Redesigning a minibinder for a Chloroflexota M10 metallopeptidase

The binder covers an exposed strand of the target, a neighbouring helix and the loops around them. The target is a peptidase M10 metallopeptidase domain-containing protein from a Chloroflexota bacterium, and the binder is a 73-residue miniprotein.

Target sequence: MLLVAMATATFLPGPGRHTRDYAYSGCRWPSGQIPYTDDTGRYGRATAAAARRWSFSTPAVQLHAMAAAAWTVTTANLGPTQVYGLTHWTCDRGRFVSVISYYNTYYTDGFTFEQRVSLMTHEMGHGLGLSHGTAPERCPVPIMTPNFSDTWGRCHEAWPQAADIEGVVLLYGGAGG

Starting binder: MMTDKEFIEFEKKMQELAKEYSKEHGKSSNVSLHFKVDKYPSPEEYLEILLKVYEDTSDKDKLIEVFEKVIKK

The predicted pose of the binder on its target:
Amino acid sequence: MLLVAMATATFLPGPGRHTRDYAYSGCRWPSGQIPYTDDTGRYGRATAAAARRWSFSTPAVQLHAMAAAAWTVTTANLGPTQVYGLTHWTCDRGRFVSVISYYNTYYTDGFTFEQRVSLMTHEMGHGLGLSHGTAPERCPVPIMTPNFSDTWGRCHEAWPQAADIEGVVLLYGGAGG
Amino acid sequence: MMTDKEFIEFEKKMQELAKEYSKEHGKSSNVSLHFKVDKYPSPEEYLEILLKVYEDTSDKDKLIEVFEKVIKK
Repeated sequence: MLLVAMATATFLPGPGRHTRDYAYSGCRWPSGQIPYTDDTGRYGRATAAAARRWSFSTPAVQLHAMAAAAWTVTTANLGPTQVYGLTHWTCDRGRFVSVISYYNTYYTDGFTFEQRVSLMTHEMGHGLGLSHGTAPERCPVPIMTPNFSDTWGRCHEAWPQAADIEGVVLLYGGAGG
Repeated sequence: MMTDKEFIEFEKKMQELAKEYSKEHGKSSNVSLHFKVDKYPSPEEYLEILLKVYEDTSDKDKLIEVFEKVIKK
């Protein structure tokens, strides 16, 4: 019994290789039940959709809106910086103290709804503890790809992909972390 | 301009130095920028973006201290 369970955990059966299309920032929440405060005003529907896409993609995390959470999702006009969004965090011994995720409204005021969802699904991946990974040449690409021209422009991604989900499952899903 | 690989390695360095900073100062701060295209700014241009983004926040000084260590190496 032990060897079967541990062997399964140490081997990744199925599609051959454990491809590292994800990375970790080194921080996480204490559990996968994760509240955030929506401070986005008219972007609220897109923000809720992004949270739902993570929550639907794996039972390892459930993101829910709350009035005063350590994670705030907000907007700012950050100007023509070539940055569409960003996430800033404070970390203490591997645990988030605070996280703030931004839409840059200089650009995102001109986005469609799905583009806003795509952007914030990426930013919420940072809020879970994922860092950037490289994109494969073919679609789909991970939502955690560092640039929007690959995620949306090339592949129209607005959902976590297999690599993003694997990253979150390993981080929050119990045995490893 | 940084390539994808250079940018990801730069971010790893930023994250590692933020951890070292926290050993002396209690907590670390870090940021990840989501870019329009895959032609990323140089490290110096990255700092300019951070200074613009964090012009009015109390976390600015912590981020600048970490970033300056990355640049000066």

All structures and outcomes here are computed, not measured. Each design is compared with the working design, the best so far, and replaces it only if predicted to be better. Substitutions are always in the binder, and the contact partners named are always in the target.

Problem 1. Binder Ser28 pairs backbones with target Cys91, Val31 rests on Leu86 and His88, and Val37 grazes Asn147 and Ser149. Would a design with Ser28Val, Val31Ile and Val37Gly be predicted to bind less well than the start? Solution. Yes, less well. Val28 keeps the pairing, but Ile31 loses His88. A poorer fit there or a more flexible glycine loop could be responsible.

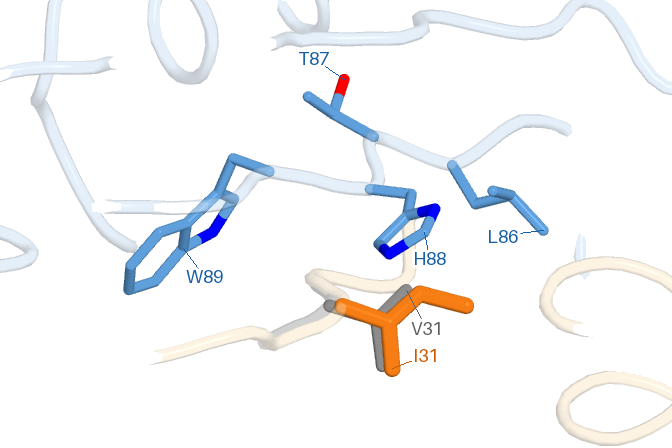
Val31Ile beside target Leu86 and His88, with the old side chain gray, the new one orange and target residues blue. These views use one predicted model apiece and draw its polar contacts as dashes; the text goes by what most predictions agree on, which may be fewer bonds.

Problem 2. In the first helix, binder Ile8 leans on target Thr134. Does Ile8Val favour or disfavour predicted binding? Solution. It disfavours it, and the start is retained. Val8 still reaches Thr134, while binder His34 loses Gly85 and Val53 loses Leu78. In this setting, the shorter side chain may shift how the binder sits.

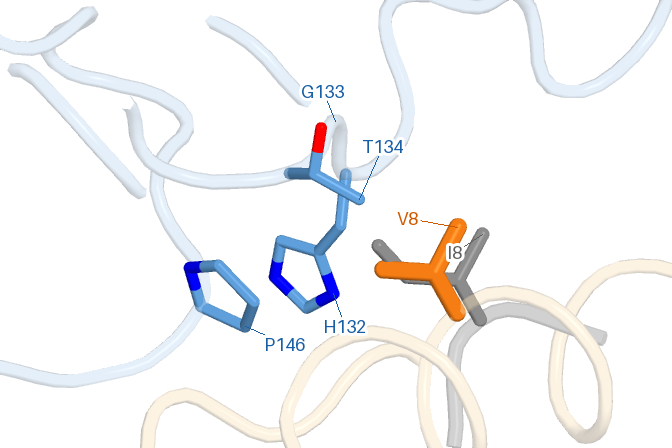
Ile8Val near target His132, Gly133, Thr134 and Pro146.

Problem 3. Binder Asp4 lies near the like charge of target Asp150. His34, on the binder's strand, pairs backbones with Tyr84 and Gly85 and nestles among Leu119, His122, Asn147 and Phe148. Say whether Asp4Glu with His34Tyr hurts or helps modelled binding. Solution. The pair helps and is carried forward. Tyr34 keeps those contacts, adds Pro146 and hydrogen-bonds to Thr151. Glu4, though still near Asp150, touches Pro146 and hydrogen-bonds to Asn147 and the Ala135 backbone. Longer reach to polar partners could explain a gain from either.

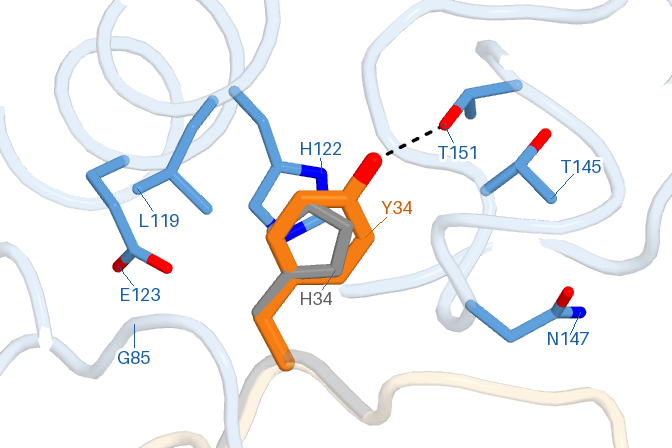
His34Tyr among target Leu119, His122, Asn147 and Thr151.

Problem 4. Binder Asp38 also sits near target Asp150, and Lys39 has no lasting partner. Are Asp38Met and Lys39Asn expected to damage the interface? Solution. Yes, predicted binding suffers greatly, and both are dropped. The binder can no longer be placed reliably, so there are no new contacts to interpret. Removing an apparent repulsion evidently does not guarantee a gain.

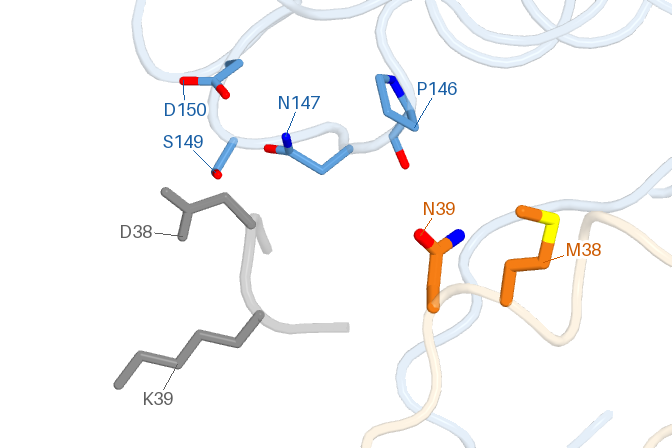
Asp38Met and Lys39Asn, overlaid on the earlier pose, near target Asn147, Ser149 and Asp150.

Problem 5. Binder Gln15 touches target Ser25 and Trp89. Lys36 lies against Gln82 and Tyr84 and makes backbone bonds to Gln82 and Ser149. Would Gln15Val with Lys36Leu weaken predicted binding? Solution. No, it is about the same, so the working design stands. Val15 retains Ser25, while Leu36 retains Tyr84 and the Gln82 backbone bond. The lysine's charge appears dispensable.

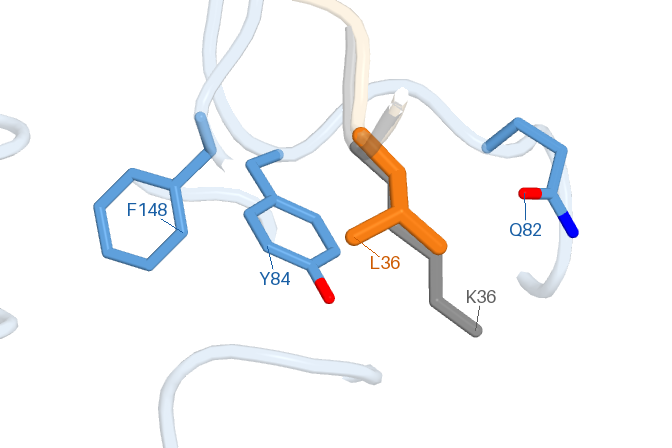
Lys36Leu beside target Gln82, Tyr84 and Phe148.

Problem 6. Binder Ser28 pairs with target Cys91. In the second helix, Ile49 skims Thr81 and Val83, and Val53 touches Leu86. Do Ser28Val, Ile49Leu and Val53Phe favour or disfavour modelled binding? Solution. They favour it, and all are kept. Positions 28 and 49 make much the same contacts, while Phe53 spans Leu78 and Leu86. Fuller cover of this hydrophobic patch is a plausible cause, though the ring is not tested alone.

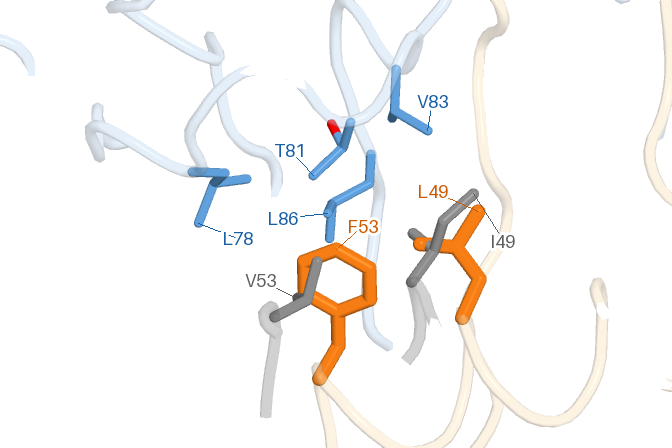
Val53Phe and Ile49Leu facing target Leu78, Thr81, Val83 and Leu86.

Problem 7. Binder Ile8 now contacts target Gly133, Thr134 and Pro146. Say whether Ile8Val hurts or helps predicted binding here. Solution. It helps and joins the working design. Val8 trades Pro146 for His132, and binder Glu4 gains Thr134. The same substitution fared worse in design 2, so the preferred size probably depends on how the rest of the binder seats this helix.

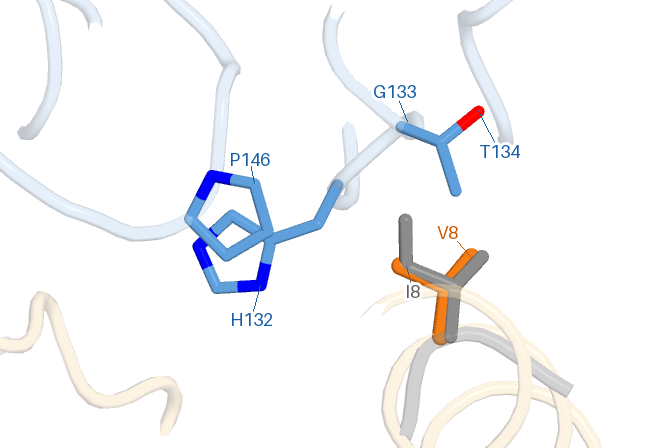
Ile8Val against target His132, Gly133, Thr134 and Pro146.

Problem 8. Binder Lys27 lies across target Thr90, Asp92 and Val97, and Leu33 covers Val83 and Leu86. Are Lys27Met and Leu33Asn likely to damage the modelled interface? Solution. Yes, severely, and neither is kept. Met27 has the same partners but no positive charge to offer Asp92. Asn33 loses Leu86 and brings a polar amide to a greasy patch. Either could be costly.

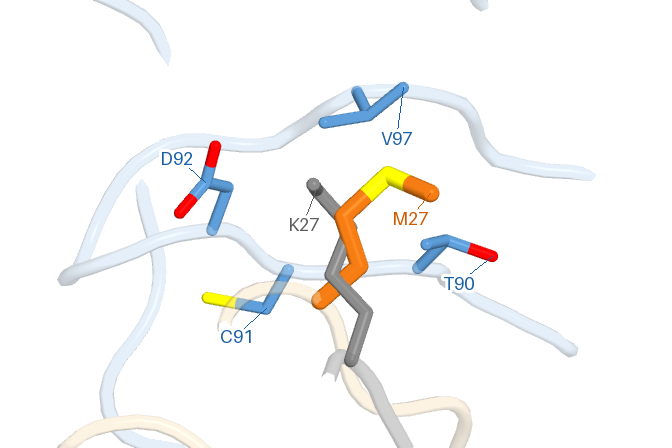
Lys27Met beside target Thr90, Asp92 and Val97.

Problem 9. Binder Val28 now only brushes target Trp89 to Cys91. Phe35 touches Val83 and Asn147 and bonds to the Pro146 and Phe148 backbones, while Lys36 lies along Gln82 and Tyr84. Would Val28Gln, Phe35Gln and Lys36Arg lower predicted binding? Solution. No, it is roughly level, and the working design stays. Gln35 keeps only the Phe148 bond, but Gln28 pairs with Cys91, and Arg36 adds contact with Phe148 and hydrogen-bonds to Ser149. Gains may offset losses.

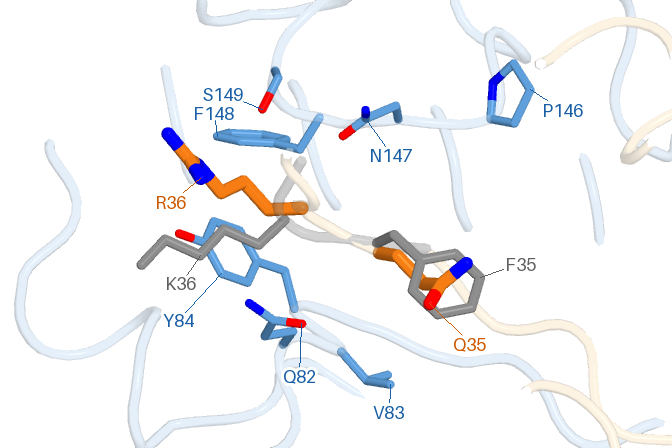
Lys36Arg and Phe35Gln near target Gln82, Val83, Tyr84, Phe148 and Ser149.

Problem 10. Binder Phe7 rests on target Pro146, and Lys36 on Gln82 and Tyr84. Does Phe7Leu with Lys36Asp favour or disfavour computed binding? Solution. The pair disfavours it and is discarded. Leu7 still meets Pro146, and Asp36 hydrogen-bonds to Tyr84 and the Ser149 backbone. Since leucine and arginine seem tolerated at 36, the cost may come from a short acidic side chain there, or from losing the ring that lies on the proline.

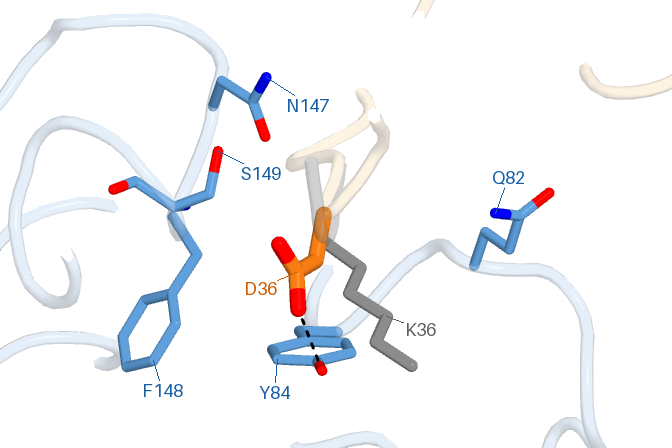
Lys36Asp near target Gln82, Tyr84 and Ser149.

Problem 11. Binder Asp59, in the third helix, has no persistent target contact in the working design. Say whether Asp59Glu hurts or helps predicted binding. Solution. It hurts, so aspartate stays. Glu59 finds no partner either. Binder Glu11 loses its bond to Ser131 and Gln15 loses Trp89, but both also happen in the neutral design 9, so the contacts do not explain this result.

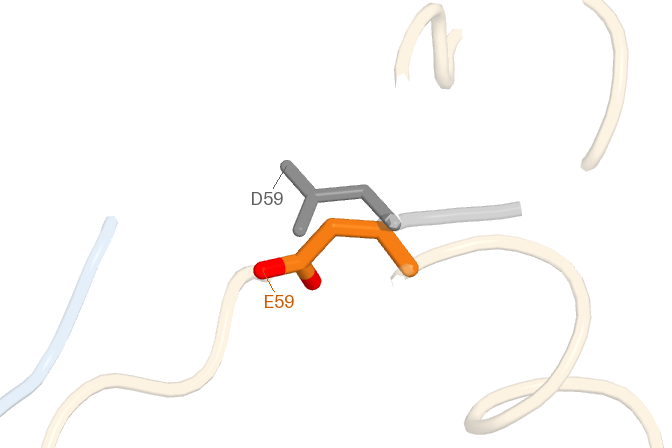
Asp59Glu, with no target residue near enough to draw.

Problem 12. Binder Phe35 sits against target Val83 and Asn147, and Tyr54 just reaches His88. Are Phe35Glu and Tyr54Met expected to harm the interface? Solution. Yes, modelled binding suffers, and both are set aside. Glu35 keeps the backbone bonds but loses the ring's packing, and Met54 remains marginal. Design 9 survives without that ring, so a charge beside hydrophobic Val83 may be the trouble, though Tyr54Met could contribute.

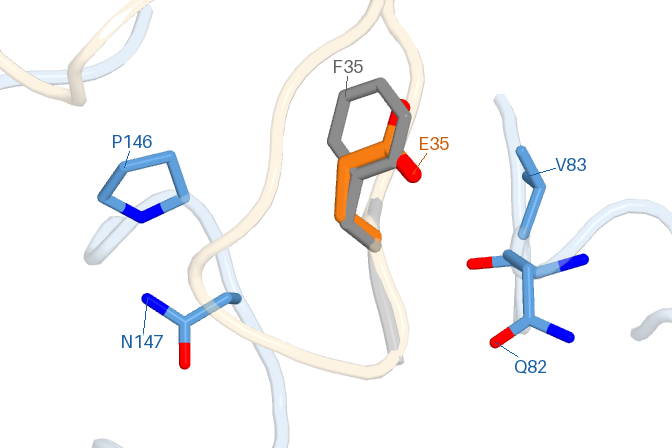
Phe35Glu near target Val83, Pro146 and Asn147.

Problem 13. Binder Lys27 covers target Thr90, Asp92 and Val97, and Val31 bridges Leu86 and His88. Tyr40 touches Pro146 and hydrogen-bonds to Asn147. Would a design with Lys27Gly, Val31Leu and Tyr40Phe be predicted to bind less well? Solution. Yes, and it is not kept. Gly27 loses its partners, Leu31 holds only His88, and Phe40 stays against the loop without the hydrogen bond. Like isoleucine earlier, leucine at 31 reaches only one of valine's partners, suggesting that valine fits best.

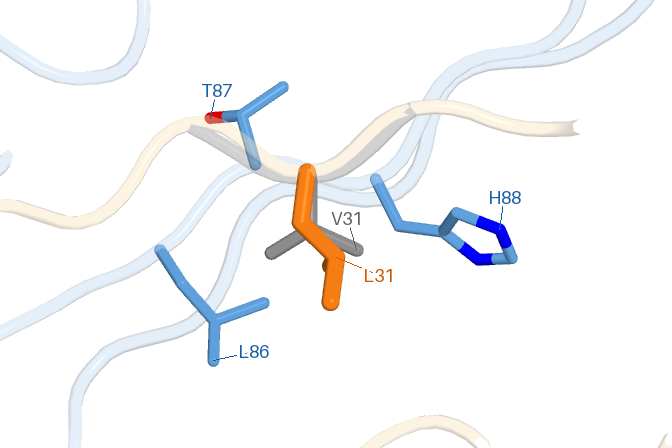
Val31Leu beside target Leu86, Thr87 and His88.

Problem 14. Binder Leu33 lies over target Val83 and Leu86, while Glu55 has no regular partner. Do Leu33Gly and Glu55Arg favour or disfavour predicted binding? Solution. They disfavour it and are dropped. Arg55 gains no contact, and Gly33 only grazes the surface. As with asparagine in design 8, lost hydrophobic cover is a likely cause, and glycine may also loosen the strand.

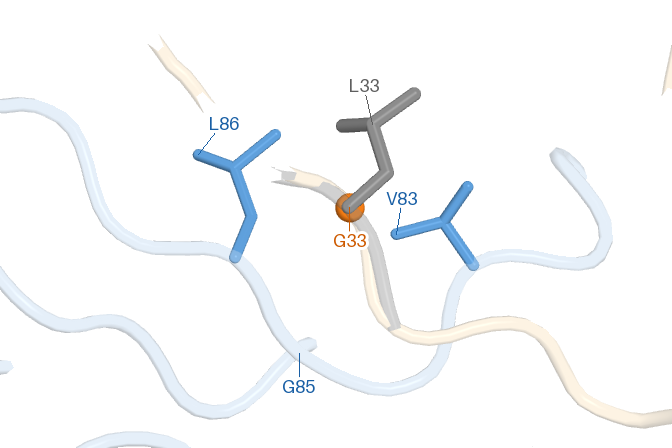
Leu33Gly above target Val83, Gly85 and Leu86.

Problem 15. Binder Asp38 is close to target Asp150, and Tyr40 hydrogen-bonds to Asn147. Say whether Asp38Ser with Tyr40Phe hurts or helps modelled binding. Solution. Neither, so the working design is unchanged. Ser38 removes the like charge and makes only glancing contact, while Phe40 lies against Pro146 and Asn147. Unless the effects cancel, neither the charge nor the hydroxyl matters much, which points towards positions 27 and 31 in design 13.

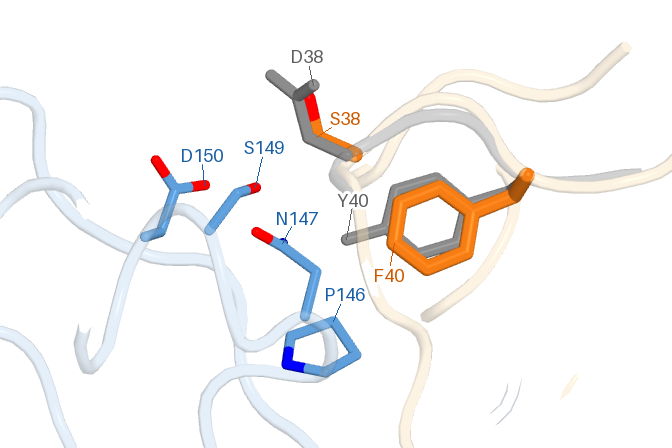
Tyr40Phe and Asp38Ser near target Pro146, Asn147 and Asp150.

Problem 16. Binder Phe7 sits on target Pro146, and Val37 lightly meets Asn147 and Ser149. Would Phe7Lys and Val37Gln damage the computed interface? Solution. Yes, predicted binding falls, and neither is retained. Gln37 remains peripheral. Lys7 leaves Pro146 to hydrogen-bond with His132, and binder Phe35 loses its backbone bond to Pro146. Together with design 10, this suggests the proline is best met by an aromatic ring.

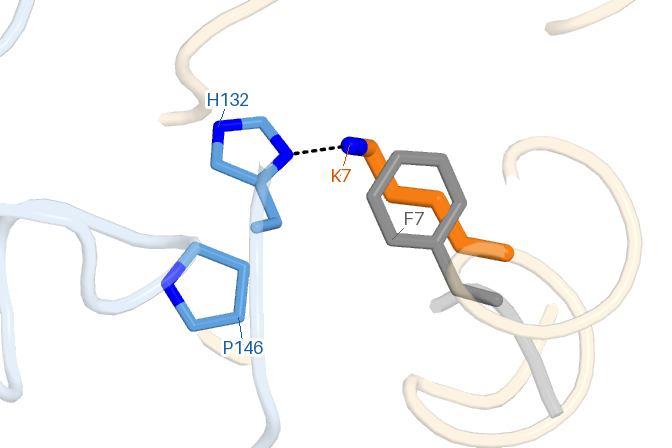
Phe7Lys near target His132 and Pro146.

Problem 17. Binder Ser32 pairs backbones with target Thr87, hydrogen-bonds to Trp89 and touches His126. Val37 skirts Asn147 and Ser149, and Asp38 neighbours Asp150. Would Ser32Tyr, Val37Ser and Asp38Phe weaken predicted binding? Solution. Yes, and the working design stands. Ser37 and Phe38 make little contact. Tyr32 spreads to Ser25 and Ser131 but loses the Trp89 hydrogen bond, and binder Glu11 and Gln15 both lose their bonds to Ser131. The bulky ring may crowd them out.

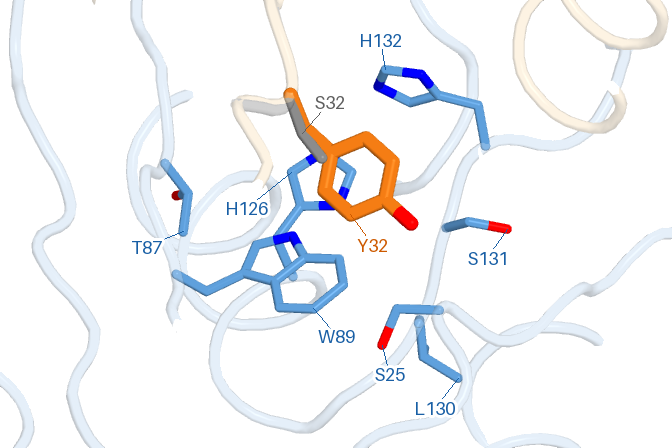
Ser32Tyr among target Ser25, Trp89, His126 and Ser131.

Problem 18. Neither binder Lys23, in the first helix, nor Val66, in the third, holds a contact with the target. Do Lys23Glu and Val66Ile favour or disfavour modelled binding? Solution. They favour it, and both are kept. Glu23 meets target Arg93, and binder Ser22 hydrogen-bonds to that residue's backbone, as it also does in several discarded designs. Reversing the charge beside an arginine plausibly helps, though Ile66, still clear of the target, might act through the fold.

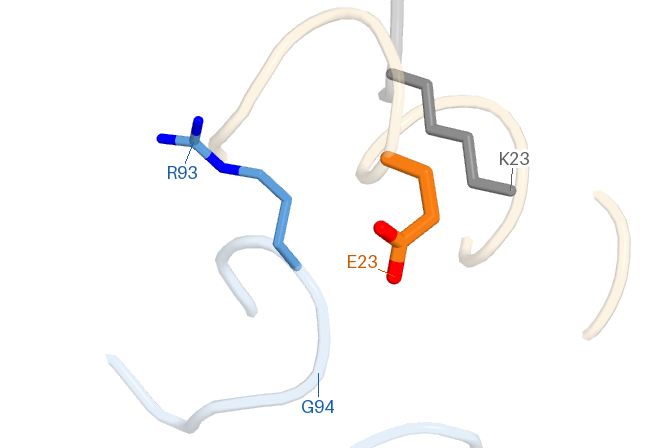
Lys23Glu beside target Arg93 and Gly94.

Design 18 is the best overall, with a confidently modelled interface and predicted binding far better than the start. It carries Asp4Glu, Ile8Val, Lys23Glu, Ser28Val, His34Tyr, Ile49Leu, Val53Phe and Val66Ile.

Final binder: MMTEKEFVEFEKKMQELAKEYSEEHGKVSNVSLYFKVDKYPSPEEYLELLLKFYEDTSDKDKLIEIFEKVIKK

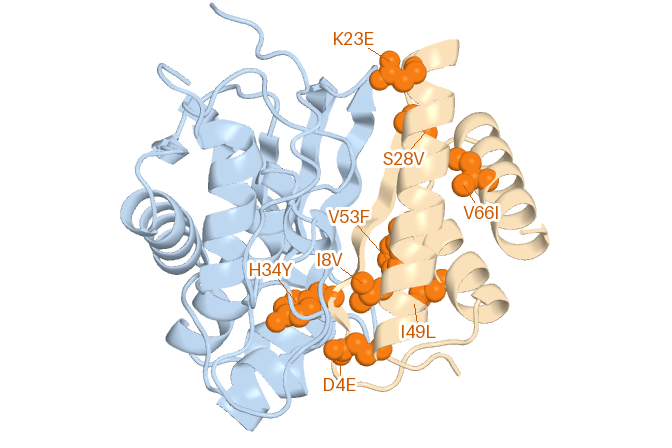
The final complex, with the target pale blue, the binder pale orange and side chains that differ from the start as orange spheres.

The predictions favour a binder whose residues 28 to 36 pair backbones with the target's exposed strand and the loop around Phe148. Most substitutions come in groups, so individual preferences are inferences. Along this stretch, they favour valine at 31, a small serine at 32, leucine at 33 over target Val83 and Leu86, and tyrosine at 34 reaching Thr151. Phenylalanine at 53 extends the hydrophobic cover to Leu78.

Around that core, they favour glutamate at binder position 4 for target Ala135 and Asn147, phenylalanine at 7 for Pro146, and valine at 8 once the earlier improvements are in place. Opposite charges appear to suit the far end, with binder Glu23 by target Arg93 and Lys27 by Asp92. Binder positions 15, 28, 36 and 40 allow some variety. The predictions count against polar residues or glycine at 33, extra bulk at 31 or 32, acids at 35 or 36, glutamate at 59, and combining Asp38Met with Lys39Asn.